Designing a minibinder against a DUF4352 domain-containing protein

How can a small protein grip a surface where aromatic rings lie among acidic side chains and glycine-rich loops? Covering the rings sheds water favorably, but polar groups buried along with them need new partners. This is the problem posed by a site on the DUF4352 domain-containing protein from Raineyella antarctica. All structures and outcomes here are computed predictions, and none has been measured.

Target sequence: MEMDVPPSVMPADLIPAGLDTSGSGTKWGFISAQGAVGVFRLPSEESDYCKKANAHLKKSYTVNKLDGFTPYKCVTVAVDNRQGQGTVNMYGLQLLDSEGKAYDSVGLSDDKGWMYSGKNYEGGDTTVYNEGVELSNSGNEFYLNPGAKGKKTLFFKEIPANPAHVWVMPNGGFEQVEAMPVGEL

Starting binder, 91 residues: SSAGIDIPAEVLKVAKEEGLAKKVSAQNKRELANLLMDAKQVFKLTDEQAKELTRRAVIKVFGPIKEGGKILTKKEQRKAIEELVKEIKAE

Folding the sequences together gives this model.
Amino acid sequence: MEMDVPPSVMPADLIPAGLDTSGSGTKWGFISAQGAVGVFRLPSEESDYCKKANAHLKKSYTVNKLDGFTPYKCVTVAVDNRQGQGTVNMYGLQLLDSEGKAYDSVGLSDDKGWMYSGKNYEGGDTTVYNEGVELSNSGNEFYLNPGAKGKKTLFFKEIPANPAHVWVMPNGGFEQVEAMPVGEL
Amino acid sequence: SSAGIDIPAEVLKVAKEEGLAKKVSAQNKRELANLLMDAKQVFKLTDEQAKELTRRAVIKVFGPIKEGGKILTKKEQRKAIEELVKEIKAE
Repeated sequence: MEMDVPPSVMPADLIPAGLDTSGSGTKWGFISAQGAVGVFRLPSEESDYCKKANAHLKKSYTVNKLDGFTPYKCVTVAVDNRQGQGTVNMYGLQLLDSEGKAYDSVGLSDDKGWMYSGKNYEGGDTTVYNEGVELSNSGNEFYLNPGAKGKKTLFFKEIPANPAHVWVMPNGGFEQVEAMPVGEL
Repeated sequence: SSAGIDIPAEVLKVAKEEGLAKKVSAQNKRELANLLMDAKQVFKLTDEQAKELTRRAVIKVFGPIKEGGKILTKKEQRKAIEELVKEIKAE
């Protein structure tokens, strides 16, 4: 009789009741080194903030005549830090495909078109630039203290169809934990 | 003080001293401050080490904008901070 090794999953009973995000994708879960619990879906439903960010970025490329527009692909992460012992900022995700290629989440400002100015604060066209400032200032700020819950949108330029490994960076990329598909109870 | 260093305030102070305050968005300053607070927690930095890390990080991360470049990306900021922590601990 062959010995079977079951796939690695995160037991669903480790996920606080009701902790989820919108979407039809596979649910992934993680527990940070400090005890925060998070979930997300791959693929994720596009949040309203993600839609606004992409609309702004597209407008910026058009108005400023920039080449190479690529929309963000977004993942919403829900975090329950009620049992956690440290803060969580949800710095990002790193997805690895089966060949070991890494796909990192990015900051909005990593794209050249985000708040593109050239010389716009020296009398140039500031309308599109100021829209970016407003989105950045009213945006997806997340610094989750122990005892709290929250959601954050993370941004990618590319997400592999079948990630082999999913690494979560809840604390500025200085700690990494592996997420697993959430199993059944 | 018992509260320790106010890293967000220190980021703003250094950015102003370096002529960067109006060139860098509030979100970018907040994100760098959060990253520095995470580094202080993870690497167990003293208040004085965190203050020096903050000074060096603001200059390194935001400084390129003075020369027509862009601030460092999220990945570059993380790597820069890791390198700066190593340097500061060796001093």

The starting binder uses helices 2 and 4 to surround the target's F174 and Y91, with polar contacts around this patch. Every substitution is in the binder, and each variant is made from and compared with the running best, initially the starting design.

How does K75E alter the way the binder recognises the target?

Prediction: Recognition worsens sharply. K75, on binder helix 4, forms a salt bridge with the target's D104, and with glutamate there the binder cannot be placed confidently. Reversing the charge probably turns attraction into repulsion. The starting design stays.

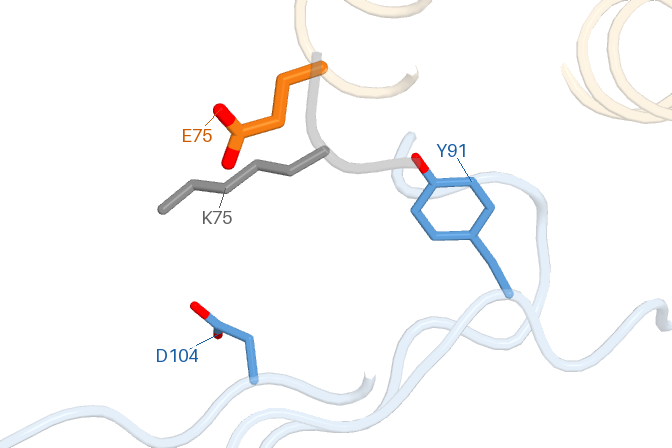
K75E near target Y91 and D104, with the old side chain gray, the new one orange and target residues blue. Dashes in these pictures mark polar contacts in a single prediction; the description keeps to bonds found in a majority of the models.

Should I expect Q27R to leave binding to the target intact, or change it?

Prediction: Expect a large change for the worse. Q27, on binder helix 2, rests against the target's S136 and hydrogen bonds to it. The arginine variant has no reliable bound arrangement, perhaps because a long, charged side chain fits poorly in this close polar contact. Q27 is kept.

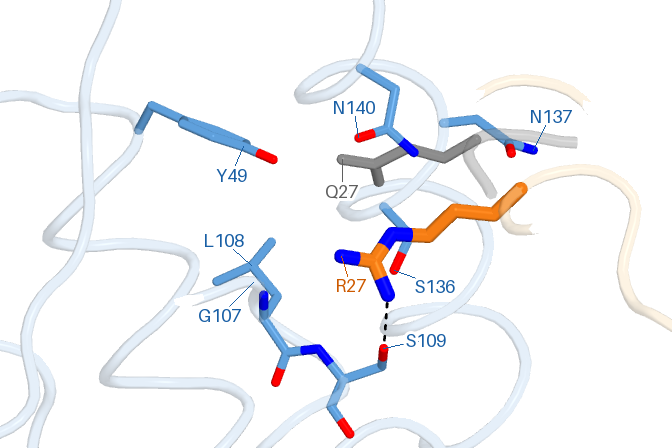
Q27R among target S109, S136, N137 and N140.

Is D38K a good idea or a bad idea for binding?

Prediction: A bad idea, as modelled binding drops steeply. D38, on binder helix 2, hydrogen bonds to target N89 and the backbone of G172, and lies against N171 and G172. Lysine leaves the complex uncertain, plausibly because it cannot accept hydrogen bonds as a carboxylate does. The variant is dropped.

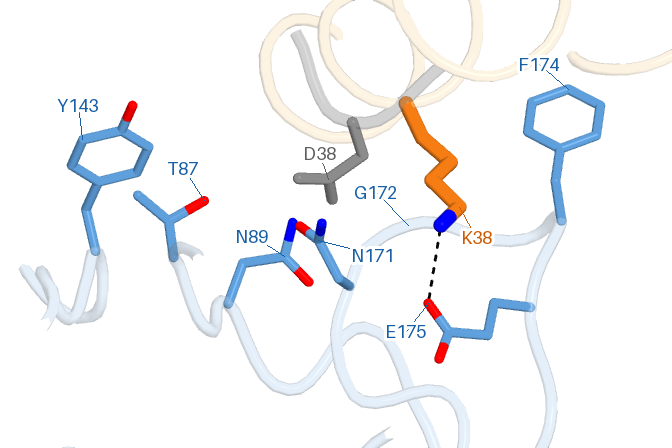
D38K beside target N89, N171 and G172.

Does A26V weaken the interaction between the binder and the target?

Prediction: No, the computed interaction tightens. At this helix 2 position, alanine and valine both only graze the target's N137. Valine offers more nonpolar surface, but the contacts do not explain the gain. A26V enters the running best.

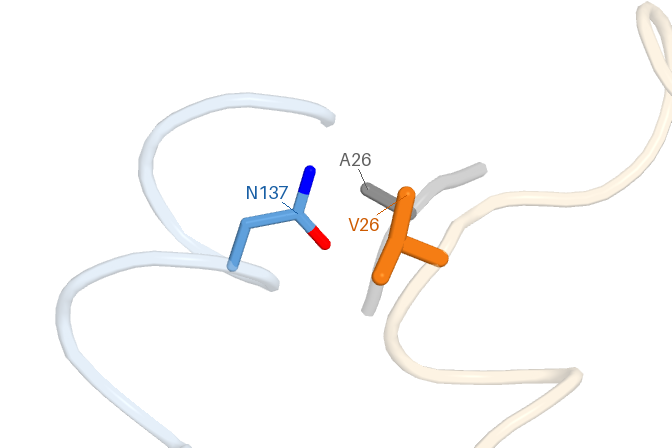
A26V next to target N137.

Would swapping the running best for a variant with N28S, A39V and R78K improve binding?

Prediction: No, a major setback is expected. On binder helix 2, the shorter S28 loses the hydrogen bond to target S109, while V39 touches target F174 as alanine does. On helix 4, K78 keeps the F174 contact and trades packing against target G173 for a hydrogen bond to its backbone.

Elsewhere, binder L35 comes away from target Y91 and G173, and binder I81 from F174. The hydrophobic patch seems to loosen, though no single substitution can be blamed. None is kept.

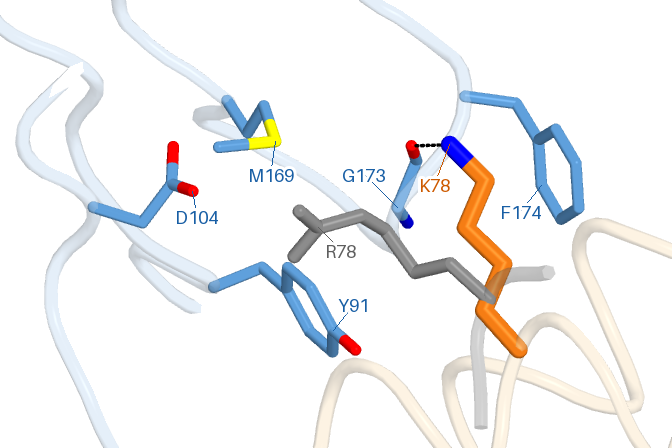
R78K with target Y91, D104, G173 and F174.

How does F43W change binding to the target?

Prediction: It boosts modelled binding. Both rings, on binder helix 2, lie against the target's F174, and the broader indole may cover it better. Binder V42 also loses contact with F174, while the backbone of binder K23 gains a hydrogen bond to target Y129, so the benefit may not be purely local. F43W is carried forward.

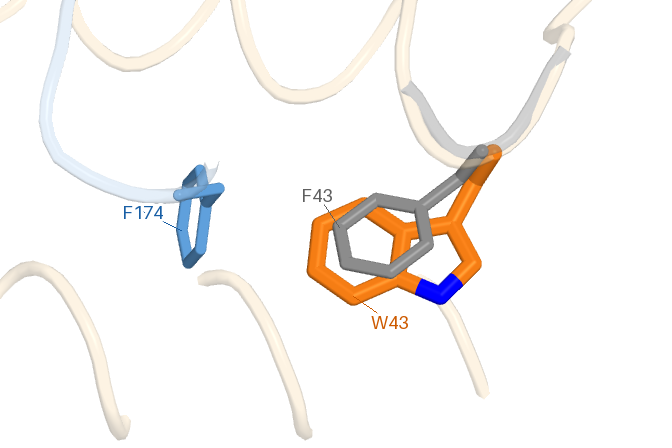
F43W beside target F174.

How does D38T alter the binder's recognition of the target?

Prediction: Recognition becomes much worse. In the running best, binder D38 now hydrogen bonds to the backbone of target G173, F174 and E175, despite the nearby negative charge of E175. Threonine keeps the packing against G172 and F174 but bonds to the backbone of N171 instead. A hydroxyl apparently cannot replace a carboxylate cradled by this loop. D38 stays.

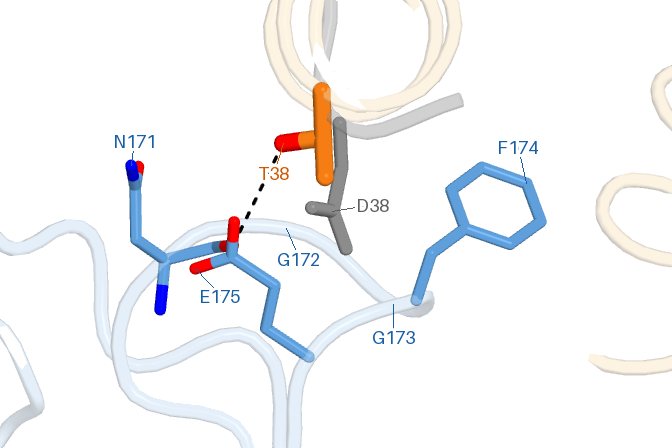
D38T at the target loop from N171 to E175.

Should I expect K74R to leave binding intact, or change it?

Prediction: Expect it to change, much for the worse. K74, on binder helix 4, fits against target Y91, V106 and G107, hydrogen bonds to the backbone of Y91, and bonds to target D110 through its own backbone. Arginine yields no dependable placement. Since the charge is preserved, the likely problem is the shape of its wider guanidinium group. K74 remains.

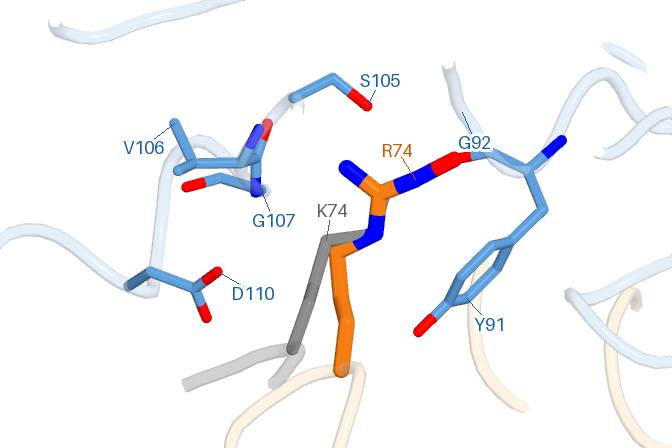
K74R among target Y91, V106, G107 and D110.

Are K23D, L35F and K66E together a good idea or a bad idea for binding?

Prediction: A bad idea, with a large fall in computed binding. In the running best, loop residue K23 contacts target Y121 and Y129, L35 on helix 2 nestles against target Y91, G173 and F174, and K66 on helix 3 brushes Y121. The variant finds no convincing position. Crowding by phenylalanine or added negative charge near an acidic target could be responsible, but the effects cannot be separated. All three are discarded.

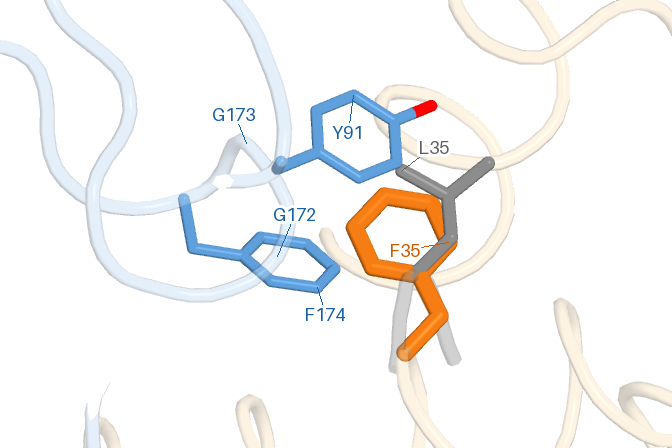
L35F near target Y91, G173 and F174.

Does combining E31F and K70Y weaken the interaction?

Prediction: Yes, the modelled interaction weakens. Binder position 31, on helix 2, still only skims target Y91, and loop position 70 still leans on target K112, so neither ring finds a new partner. Binder K75 even regains its salt bridge to target D104, leaving the loss unexplained by the contacts. The running best stands.

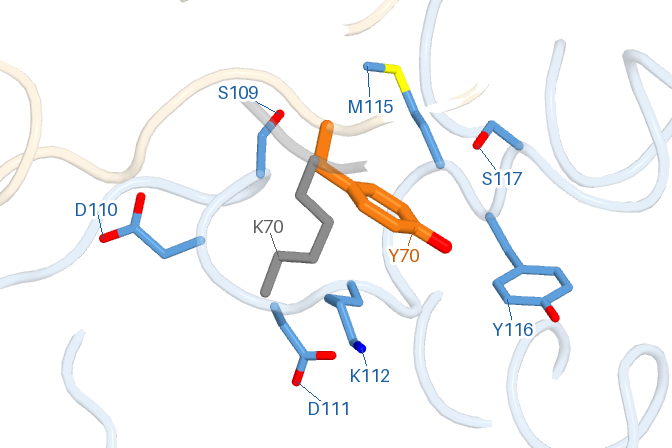
K70Y near target D110, K112 and M115.

Would swapping the running best for a variant with D38E and K70R improve binding?

Prediction: Yes, an improvement is expected. Binder E38 keeps the hydrogen bonds to the backbone of target G173, F174 and E175, extends them to G172, and now packs against E175 despite their like charges. Binder R70 touches target K112 as lysine does. Glutamate's longer reach is an appealing explanation, but neither substitution is tested alone. Both are carried forward.

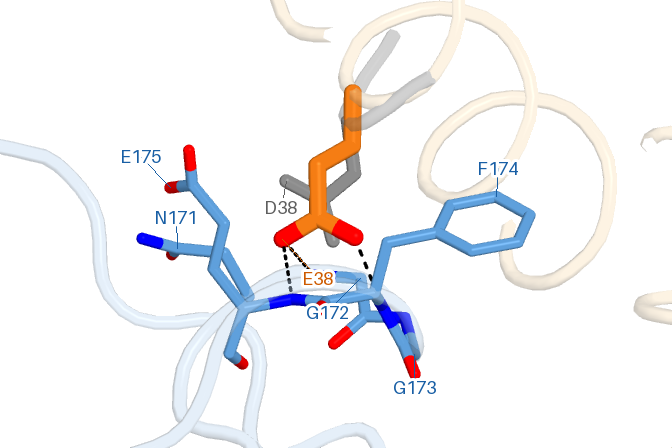
D38E with target G172, G173, F174 and E175.

Briefly, how do E38K, I65V and I81T together change binding?

Prediction: They severely erode computed binding. In the running best, E38 grips the target's G172 to E175 backbone, I65 on helix 3 touches target Y129, and I81 on helix 4 touches target F174. No trustworthy complex emerges for the variant. The result echoes D38K, although trimming both isoleucines may also contribute. None is retained.

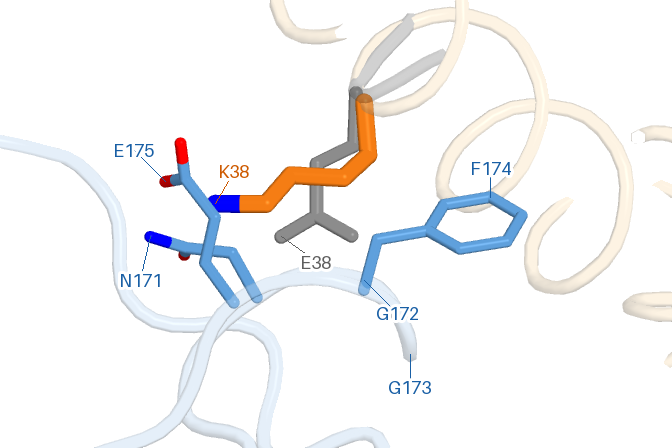
E38K near target N171 to E175, with the variant laid onto the earlier design's pose.

How do K29M, L35M and R70M together alter recognition of the target?

Prediction: Recognition improves. Binder position 29, on helix 2, has no lasting target contact before or after. M35 stays against target Y91 and F174 but leaves G173, while M70 reaches target M115 as well as K112. Binder R78 also rearranges, giving up its packing on Y91 and G173 and a salt bridge with target D104 for a hydrogen bond to the G173 backbone.

Flexible, nonpolar methionine may suit M115 and the hydrocarbon stem of K112, but the credit belongs to the group. All three join the running best.

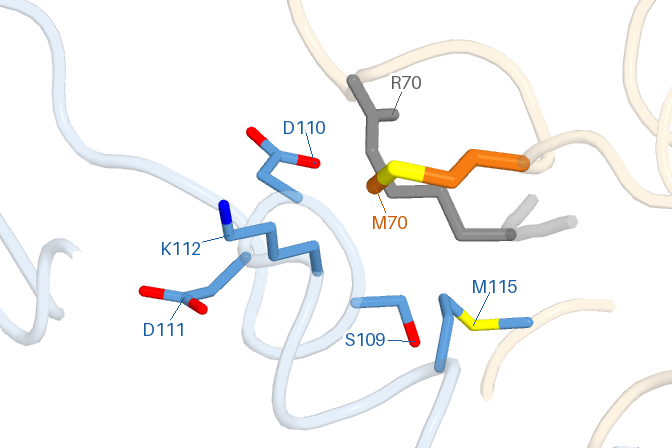
R70M beside target K112 and M115.

Should I expect R78M to leave binding intact, or change it?

Prediction: Expect it to remain about the same. Binder M78 loses arginine's hydrogen bond to the backbone of target G173, but packs against Y91 and G173 as well as F174. The added packing may offset the lost bond, and a positive charge appears dispensable here. The running best keeps R78.

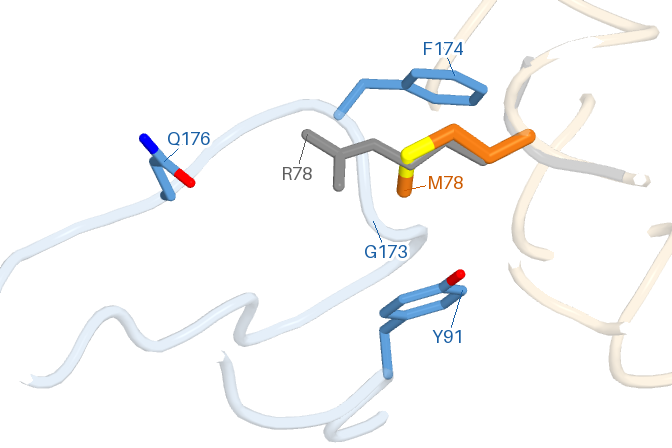
R78M with target Y91, G173 and F174.

Is pairing E31Y with K75Y a good idea or a bad idea for binding?

Prediction: A bad idea, since modelled binding falls sharply. Binder E31 has no consistent target partner, whereas K75 pairs with target D104. With both tyrosines, the binder's placement becomes uncertain. Losing the salt bridge would fit the K75E result, though E31Y may share the blame. Neither is kept.

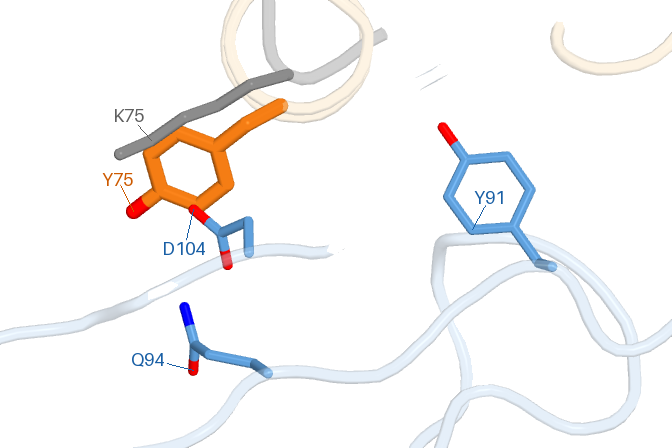
K75Y near target Y91, Q94 and D104.

Does R30K weaken the interaction between the binder and the target?

Prediction: No, the computed interaction is essentially unaffected. Either side chain reaches from binder helix 2 to form a salt bridge with the target's E141, which suggests that this contact accepts either shape of positive group. R30 stays.

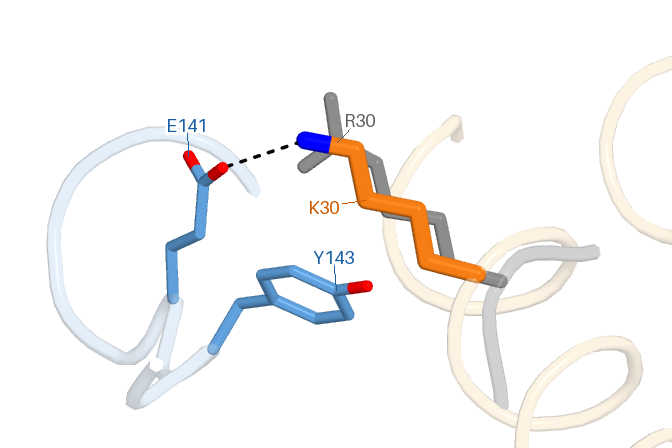
R30K beside target E141 and Y143.

Would swapping the running best for a variant with Q27H, I71K and E82Q improve binding?

Prediction: No, a lateral change is expected. Binder H27 keeps the packing against target S136 and N140 and adds hydrogen bonds to N140 and E141. In the binder loop, K71 still touches target S109, now hydrogen bonding to it and forming a salt bridge with target D110. Q82, on helix 4, rests on target F174 as glutamate does. The new polar bonds may only repay the cost of displacing water. The variant is not adopted.

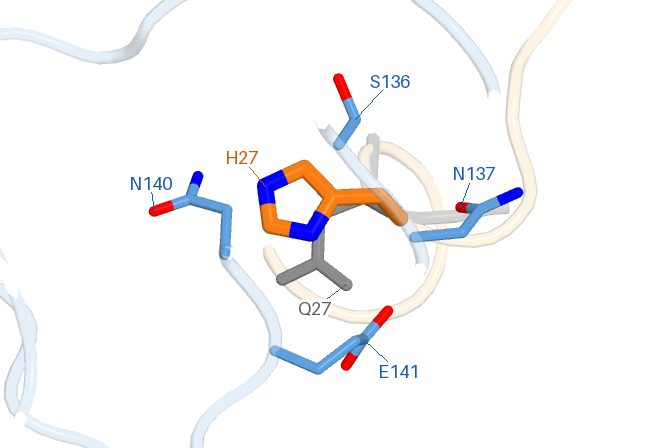
Q27H among target S136, N137, N140 and E141.

The best design overall carries A26V, K29M, L35M, D38E, F43W and K70M, and is predicted to bind far better than the start, with a confidently modelled interface.

Final sequence: SSAGIDIPAEVLKVAKEEGLAKKVSVQNMRELANMLMEAKQVWKLTDEQAKELTRRAVIKVFGPIKEGGMILTKKEQRKAIEELVKEIKAE

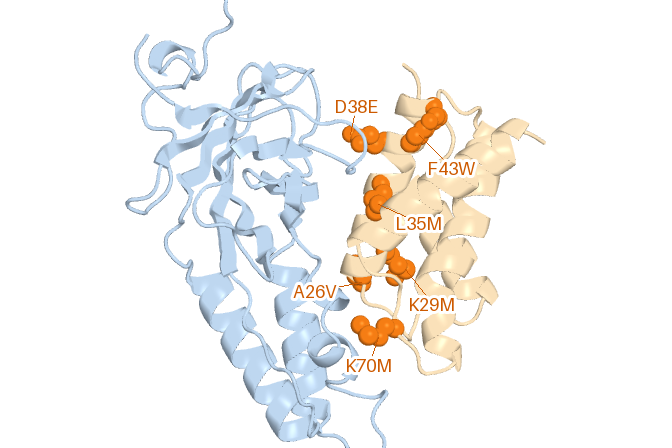
The final complex, with the target pale blue, the binder pale orange and side chains that differ from the start as orange spheres.

The predictions favor a binder that encloses the target's F174 and Y91 while satisfying the neighboring loop backbone. Binder M35, A39, W43, R78, I81 and E82 surround F174, with tryptophan preferred to phenylalanine at 43 and methionine tolerated at 78. Position 38 calls for a carboxylate, glutamate in the best design, facing the target's G172 to E175. Lysine is favored at 74 against Y91 and at 75 opposite target D104, while either arginine or lysine at 30 serves target E141. Around the rim, valine is preferred to alanine at 26, and the best design has asparagine at 28 and methionine at 70, although neither is tested alone.

The predictions argue against lysine or threonine at binder position 38, arginine at 27 or 74, a negative charge at 75, and combinations that loosen the packing around the target's F174 and Y91.